The starting design is a nanobody that brings all three CDR loops against its target, an antibiotic biosynthesis monooxygenase family protein from Variovorax. All structures and binding effects described here come from computation, and none has been measured in a laboratory.

Target sequence: MIVEVAEFRVKAEDHAEFGKALATGVEKFLSRSRGYRSHRILGGIESLGRYLLVVQWESVEDHMHGFRGGPTFADWRAIISPFFVQPPKMEHFAISDES

Starting nanobody: QVQLQESGGGLVQAGGSLRLSCAASGRTFILGYIGWFRQAPGKEREFVAAIEWYDPFTYDADSVKGRFAISRDNAKNTVYLQMNSLKPEDTAVYYCAARLSLSDYDSAEEYNYWGQGTQVTVSS

Predicted complex (target, then binder):
Amino acid sequence: MIVEVAEFRVKAEDHAEFGKALATGVEKFLSRSRGYRSHRILGGIESLGRYLLVVQWESVEDHMHGFRGGPTFADWRAIISPFFVQPPKMEHFAISDES
Amino acid sequence: QVQLQESGGGLVQAGGSLRLSCAASGRTFILGYIGWFRQAPGKEREFVAAIEWYDPFTYDADSVKGRFAISRDNAKNTVYLQMNSLKPEDTAVYYCAARLSLSDYDSAEEYNYWGQGTQVTVSS
Repeated sequence: MIVEVAEFRVKAEDHAEFGKALATGVEKFLSRSRGYRSHRILGGIESLGRYLLVVQWESVEDHMHGFRGGPTFADWRAIISPFFVQPPKMEHFAISDES
Repeated sequence: QVQLQESGGGLVQAGGSLRLSCAASGRTFILGYIGWFRQAPGKEREFVAAIEWYDPFTYDADSVKGRFAISRDNAKNTVYLQMNSLKPEDTAVYYCAARLSLSDYDSAEEYNYWGQGTQVTVSS
């Protein structure tokens, strides 16, 4: 069980549209991928153009091979990538306070 | 769990070109970045270029921008560094490296797997 944290940067004026696009992409594609457990979308308060997508996955393999290497990743990118002002950042974490 | 093997180094005259290859094997599906670093004698390892494994995003150090181009052939699990307009200052051992996340693409200490290095020598 692991947590993906992805950071997106978009234009401040696009923040509401991007939030909707991100939620749509999660609903249609990411949440249907094998090993998906849950997610949170965090909109920046100090920086309106900053978003975090926090996703709980059963494994790194489910995220990286199953989703990023899988058949719907391009469709996911087509929804959200038109907004990017820079490439997204992404890391994986273990949950340290649950065991 | 990932192995990296560089090839393509050698001796070239200033103004010439070389193409380096980095073949990746093992659990390559976990990769975030594949990058190139270089180390000249008596100097620290410096970032050259990086490419995302699953996306077409690339990153170049200012010192090589416009002269070096990084690319990827997914079918061969291989990343290439095309080096053009080479200068004596480009002389170094070039290392291929892999990072499992998509952050800090230019920080050598954050890279998890390293090749053995290939020597590039640019004569004047």

Residues are numbered sequentially along each chain, without an antibody numbering scheme. CDR1 and CDR2 face a helical stretch of the target. In CDR1, Arg27 forms a salt bridge with the target's Glu61, while Phe29 rests against Glu61 and His65. In CDR2, Tyr54 lies over the target's Arg68 and Gly69, Asp55 pairs with Arg68 and Arg77, and Phe57 and Tyr59 lean on Pro87.

CDR3 meets a target strand. Its Leu102 makes a backbone-to-backbone hydrogen bond with the target's Met90, and its Arg99, Ser101 and Ser103 gather around Glu91. Each variant is built on the current lead, initially this design, and compared with it.

## Arginine at 101

What does p.Ser101Arg do in CDR3? It comes out behind in the prediction. Serine sits against the target's Glu91, and arginine adds a salt bridge to that contact, but the binder's Arg99 loses its own bridge to the same glutamate. One pairing appears simply to replace another.

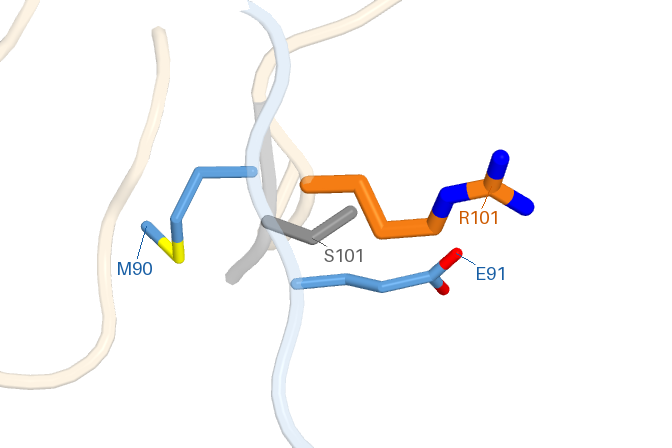
The p.Ser101Arg change near the target's Met90 and Glu91, with the old side chain gray, the new one orange and target residues blue. Throughout, dashed lines are the polar contacts of just the one model drawn; the text follows the consensus of the predictions, so the two can differ.

## A change in each loop

What if p.Ser101Arg comes with p.Gly32Ser and p.Phe57Gln? The prediction puts this variant ahead, and it becomes the current lead. Arg101 again takes the target's Glu91 from Arg99. Ser32 grazes the target's Met64 and Met90, where glycine had no lasting contact, and Gln57 gives up phenylalanine's hold on Pro87. The target's His65 now meets the binder's Tyr54 instead of Phe29.

Since arginine alone fell behind, the other changes probably matter, though their shares cannot be separated.

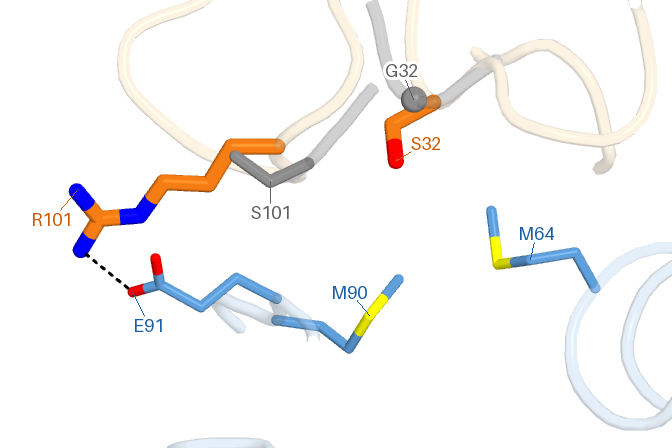
The p.Ser101Arg and p.Gly32Ser changes, with the target's Met64, Met90 and Glu91.

## Leucine at 30

Does p.Ile30Leu make a difference in CDR1? The prediction is about level, so Ile30 stays. Both side chains only brush the target's Val60 and Met64, and they are so alike in size and greasiness that this light contact may not distinguish them.

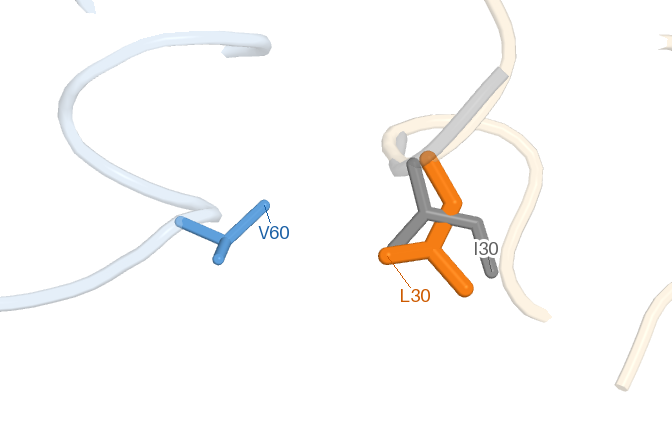
The p.Ile30Leu change beside the target's Val60.

## Asparagine at 32

How does p.Ser32Asn fare? It falls behind in the prediction. Asparagine trades serine's light touch on the target's Met64 and Met90 for a hydrogen bond to Arg68. A polar amide may be a poor neighbor for methionines, even when it finds a partner.

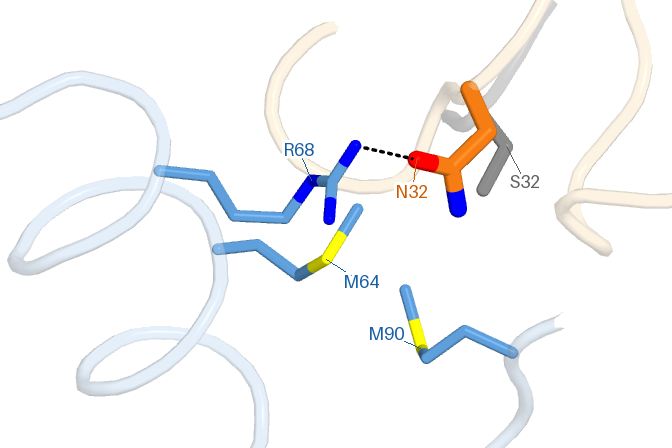
The p.Ser32Asn change among the target's Met64, Arg68 and Met90.

## Positions 30, 32 and 54

What follows from p.Ile30Asp, p.Ser32Pro and p.Tyr54Phe together? The variant lands far behind in the prediction, and its placement on the target is too uncertain to read contacts from. Aspartate puts a charge near the target's Val60 and Met64, proline constrains CDR1, and phenylalanine removes the hydroxyl from a ring that lay across Met64, His65, Arg68 and Gly69. Any of these could contribute.

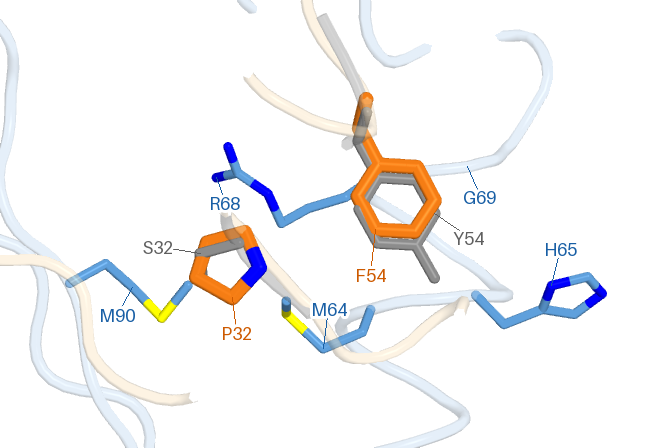
The p.Tyr54Phe and p.Ser32Pro changes laid onto the earlier design's pose, with the target's Met64, His65, Arg68, Gly69 and Met90.

## Serine at 52

What happens with p.Glu52Ser in CDR2? It comes out far behind in the prediction. In the current lead, Glu52 forms a salt bridge with the target's Arg68, whereas the short, neutral serine makes no lasting contact. The binder's Asp55 picks up a bridge to Arg68, but apparently cannot stand in for the glutamate.

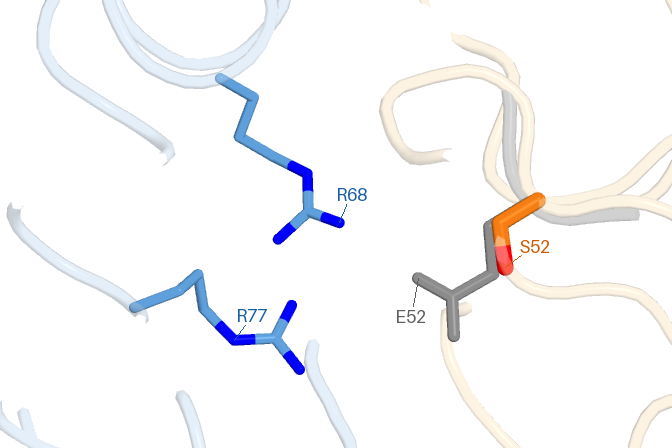
The p.Glu52Ser change, with the target's Arg68 and Arg77.

## Arginine at 102

How does CDR3 respond to p.Leu102Arg? The prediction leaves it far behind the current lead. Arginine keeps leucine's backbone bond and side-chain contact with the target's Met90, and adds a hydrogen bond to the backbone of Pro88. It also brings a positive charge close to the target's Arg68, and that repulsion plausibly outweighs the new bond.

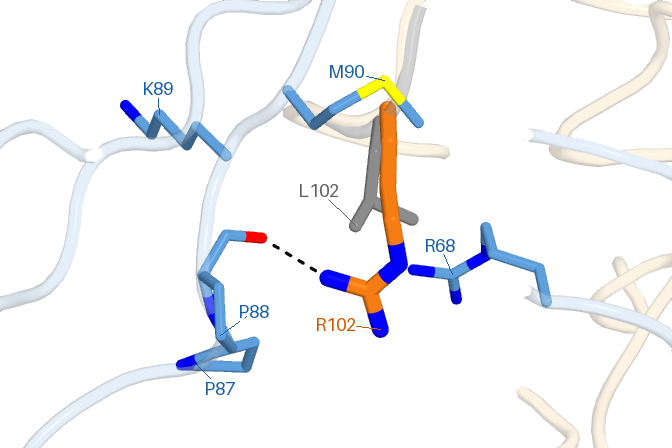
The p.Leu102Arg change among the target's Arg68, Pro88, Lys89 and Met90.

## Tyrosine at 102

And p.Leu102Tyr, at the same position? This too finishes far behind in the prediction. Tyrosine preserves the contacts with the target's Met90, presses against Arg68 and Lys89, and hydrogen bonds to Arg68. The added contacts do not explain the result, though a large ring with a polar tip may fit here less comfortably than leucine.

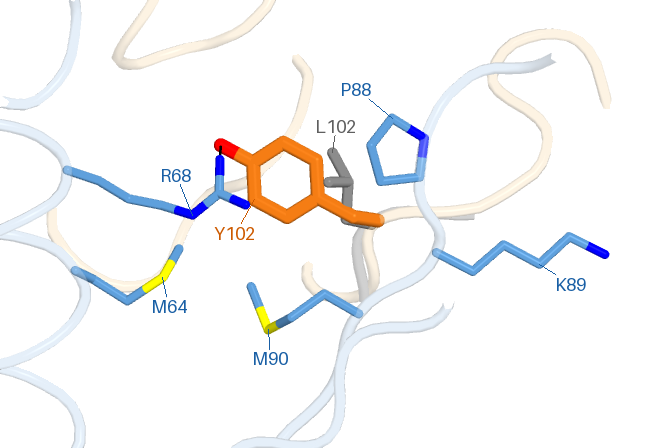
The p.Leu102Tyr change, with the target's Met64, Arg68, Lys89 and Met90.

## Positions 29 and 32

What do p.Phe29Lys and p.Ser32Val do to CDR1? Together they come out ahead in the prediction, and both pass into the current lead. Phe29 lay against the target's Val60 and Glu61, while Lys29 lies along Glu61 and His65. Val32 settles onto Met64, which serine only grazed. Nearby, the binder's Ile30 closes on Val60 and Glu61, and Arg27 regains its salt bridge with Glu61.

The whole loop seems better seated. Valine suits a methionine neighbor and lysine an acidic one, but neither change can take the credit alone.

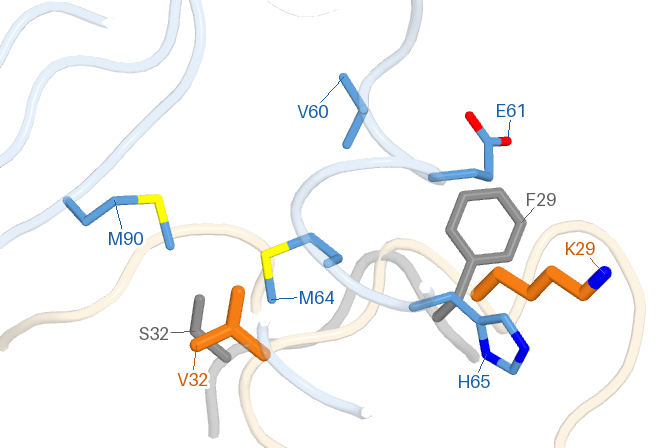
The p.Phe29Lys and p.Ser32Val changes, with the target's Val60, Glu61, Met64, His65 and Met90.

## Glutamine at 99

Does p.Arg99Gln matter? It moves ahead in the prediction and is carried forward. Neither the arginine, by this stage, nor the glutamine holds a lasting contact with the target. The visible shift is that the target's Lys89 now meets the binder's Leu102 instead of Ser103. Removing a spare positive charge near Arg101 might help CDR3 settle, but the contacts give no firm explanation.

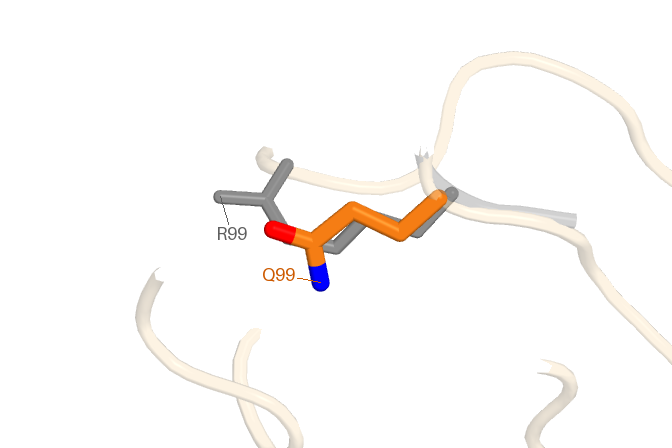
The p.Arg99Gln change, with no target residue close enough to be drawn.

## Serine at 101

What does going back with p.Arg101Ser do? The prediction is essentially unchanged, and the current lead keeps Arg101. Serine still touches the target's Glu91 but cannot form the salt bridge. That bridge seems to be worth little, perhaps because pairing charges on a protein surface means giving up their interactions with water.

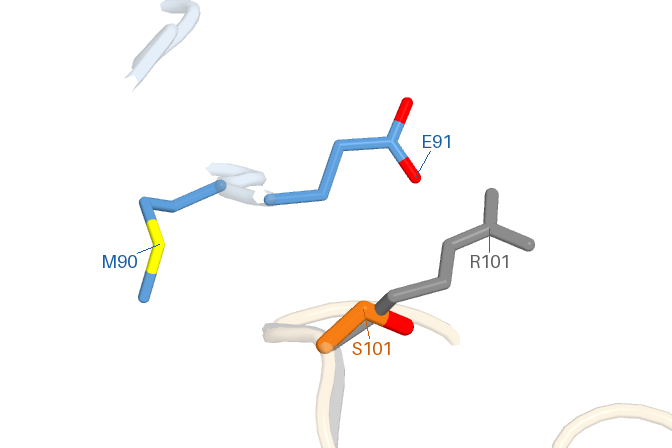
The p.Arg101Ser change beside the target's Met90 and Glu91.

## Isoleucine at 102

Where does p.Leu102Ile land? It comes out behind in the prediction. Leucine nestles against the target's Pro88, Lys89 and Met90. Isoleucine keeps the latter two and the backbone bond, but touches Arg68 in place of Pro88. Since it branches closer to the backbone, shape is the likely difference.

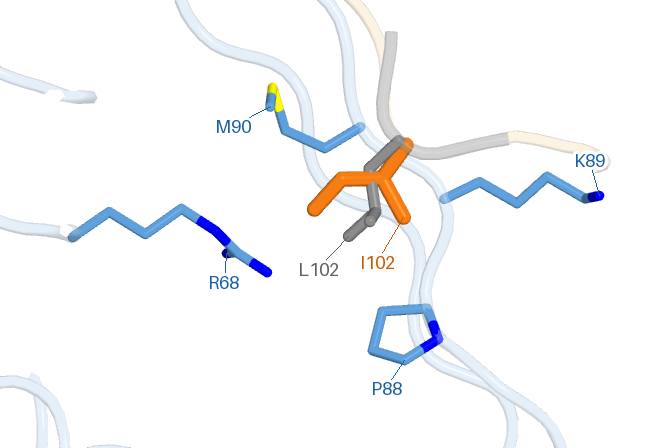
The p.Leu102Ile change among the target's Arg68, Pro88, Lys89 and Met90.

## Positions 27, 30 and 32

How do p.Arg27His, p.Ile30Leu and p.Val32Ile work together? They drop far behind in the prediction. His27 loses arginine's salt bridge to the target's Glu61, though the binder's Lys29 forms one instead. Leu30 only skims Val60 and Met64, where isoleucine sat firmly against Val60 and Glu61. The bulkier Ile32 keeps Met64 and reaches Arg68, while the binder's Tyr54 loses Met64 and His65.

The fit along the target's helix appears disturbed, but no single change can be blamed.

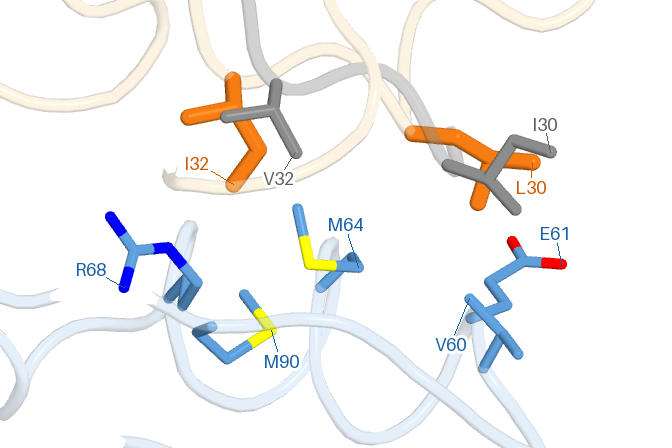
The p.Ile30Leu and p.Val32Ile changes, with the target's Val60, Glu61, Met64, Arg68 and Met90.

## Positions 27 and 102

What about p.Arg27Phe with p.Leu102Pro? The pair comes out far behind in the prediction, with no reliable binding arrangement. Phenylalanine cannot replace arginine's salt bridge to the target's Glu61. Proline has no backbone NH and bends the chain, which could upset the pairing with the target's Met90. Either or both may be responsible.

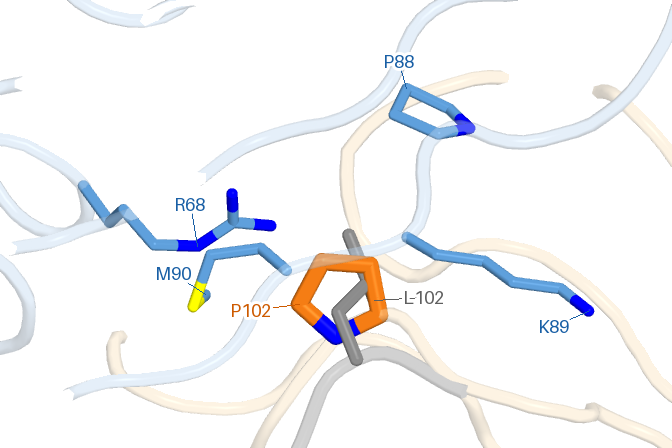
The p.Leu102Pro change, with the target's Arg68, Pro88, Lys89 and Met90.

## Serine at 30

What is the effect of p.Ile30Ser? The prediction places it far behind. Isoleucine's close fit against the target's Val60 and Glu61 becomes a faint touch on Val60 and Met64, and the binder's Arg27 loses its bridge to Glu61. Hydrophobic bulk here probably helps hold CDR1 in place, which would also fit leucine's level result earlier.

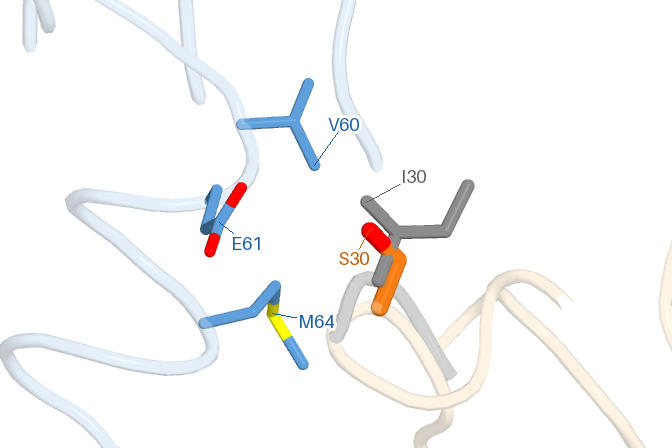
The p.Ile30Ser change beside the target's Val60, Glu61 and Met64.

## Glutamine at 55

How does CDR2 take p.Asp55Gln? It comes out ahead in the prediction and joins the current lead. Aspartate formed a salt bridge with the target's Arg77. Glutamine gives that up, hydrogen bonds to the backbone of Arg68 and rests against Phe73. A longer, neutral side chain may suit this spot because it can reach the backbone without holding a charge beside an aromatic ring.

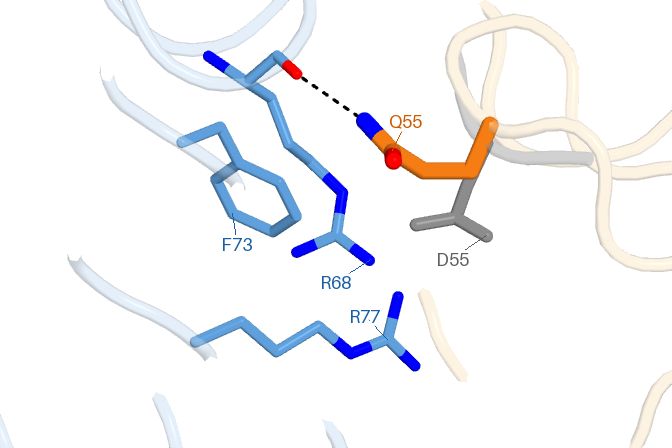
The p.Asp55Gln change, with the target's Arg68, Phe73 and Arg77.

## Isoleucine at 102, with Gln55

Does p.Leu102Ile behave differently with Gln55 in place? It again trails in the prediction. Leucine now touches the target's Arg68 as well as Pro88, Lys89 and Met90, and isoleucine keeps everything except Pro88. Losing the same contact again supports the idea that leucine's shape matters.

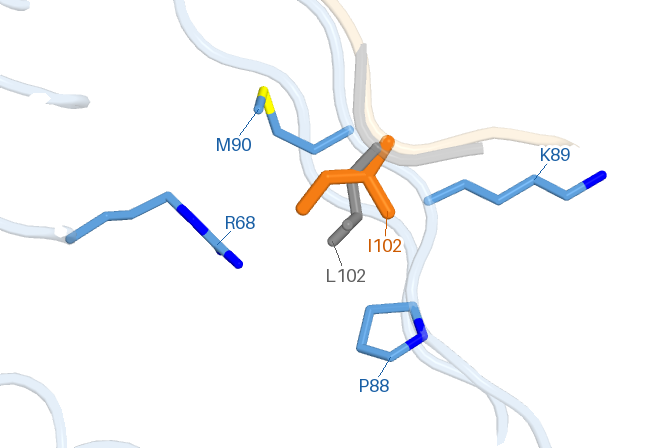
The p.Leu102Ile change in the Gln55 design, with the target's Arg68, Pro88, Lys89 and Met90.

## What this target asks of a binder

The best design overall carries p.Phe29Lys, p.Gly32Val, p.Asp55Gln, p.Phe57Gln, p.Arg99Gln and p.Ser101Arg. It comes out far ahead of the start in the prediction, and its interface is modelled with confidence.

Final nanobody: QVQLQESGGGLVQAGGSLRLSCAASGRTKILVYIGWFRQAPGKEREFVAAIEWYQPQTYDADSVKGRFAISRDNAKNTVYLQMNSLKPEDTAVYYCAAQLRLSDYDSAEEYNYWGQGTQVTVSS

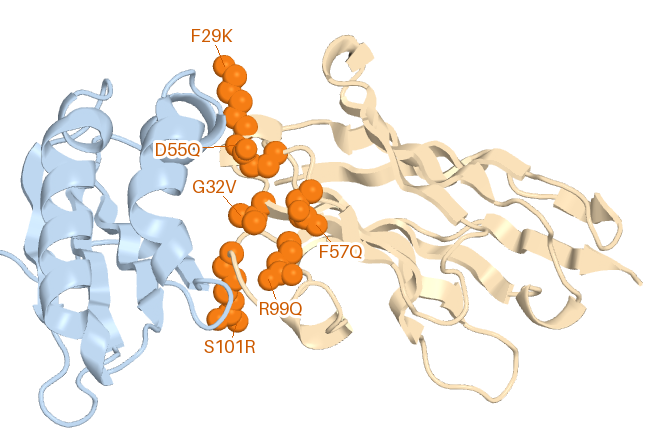
The whole final complex, with the target pale blue, the binder pale orange and side chains that differ from the start as orange spheres.

Along the target's Val60 to His65, the predictions favor a closely seated CDR1, with a hydrophobic side chain such as isoleucine at 30. The preferred arrangement also has Arg27 and Lys29 beside the target's Glu61 and a compact Val32 on Met64, although those positions were judged in combinations.

In CDR2, they favor glutamine at 55, meeting the target's Arg68 backbone and Phe73, next to a Tyr54 that covers Met64, His65 and Gly69. Glutamate at 52 looks worth keeping, even though its bridge to the target's Arg68 is not among the final design's lasting contacts.

In CDR3, they favor leucine at 102, paired with the backbone of the target's Met90 and reaching Pro88. Glutamine is preferred to arginine at 99, and with it in place, 101 accepts serine or arginine.

The predictions argue against serine at 30 or 52, asparagine at 32, and arginine, tyrosine or even isoleucine at 102. On this surface, a new hydrogen bond or salt bridge is not enough by itself to improve predicted binding, and a side chain's fit among its neighbors seems to count for at least as much.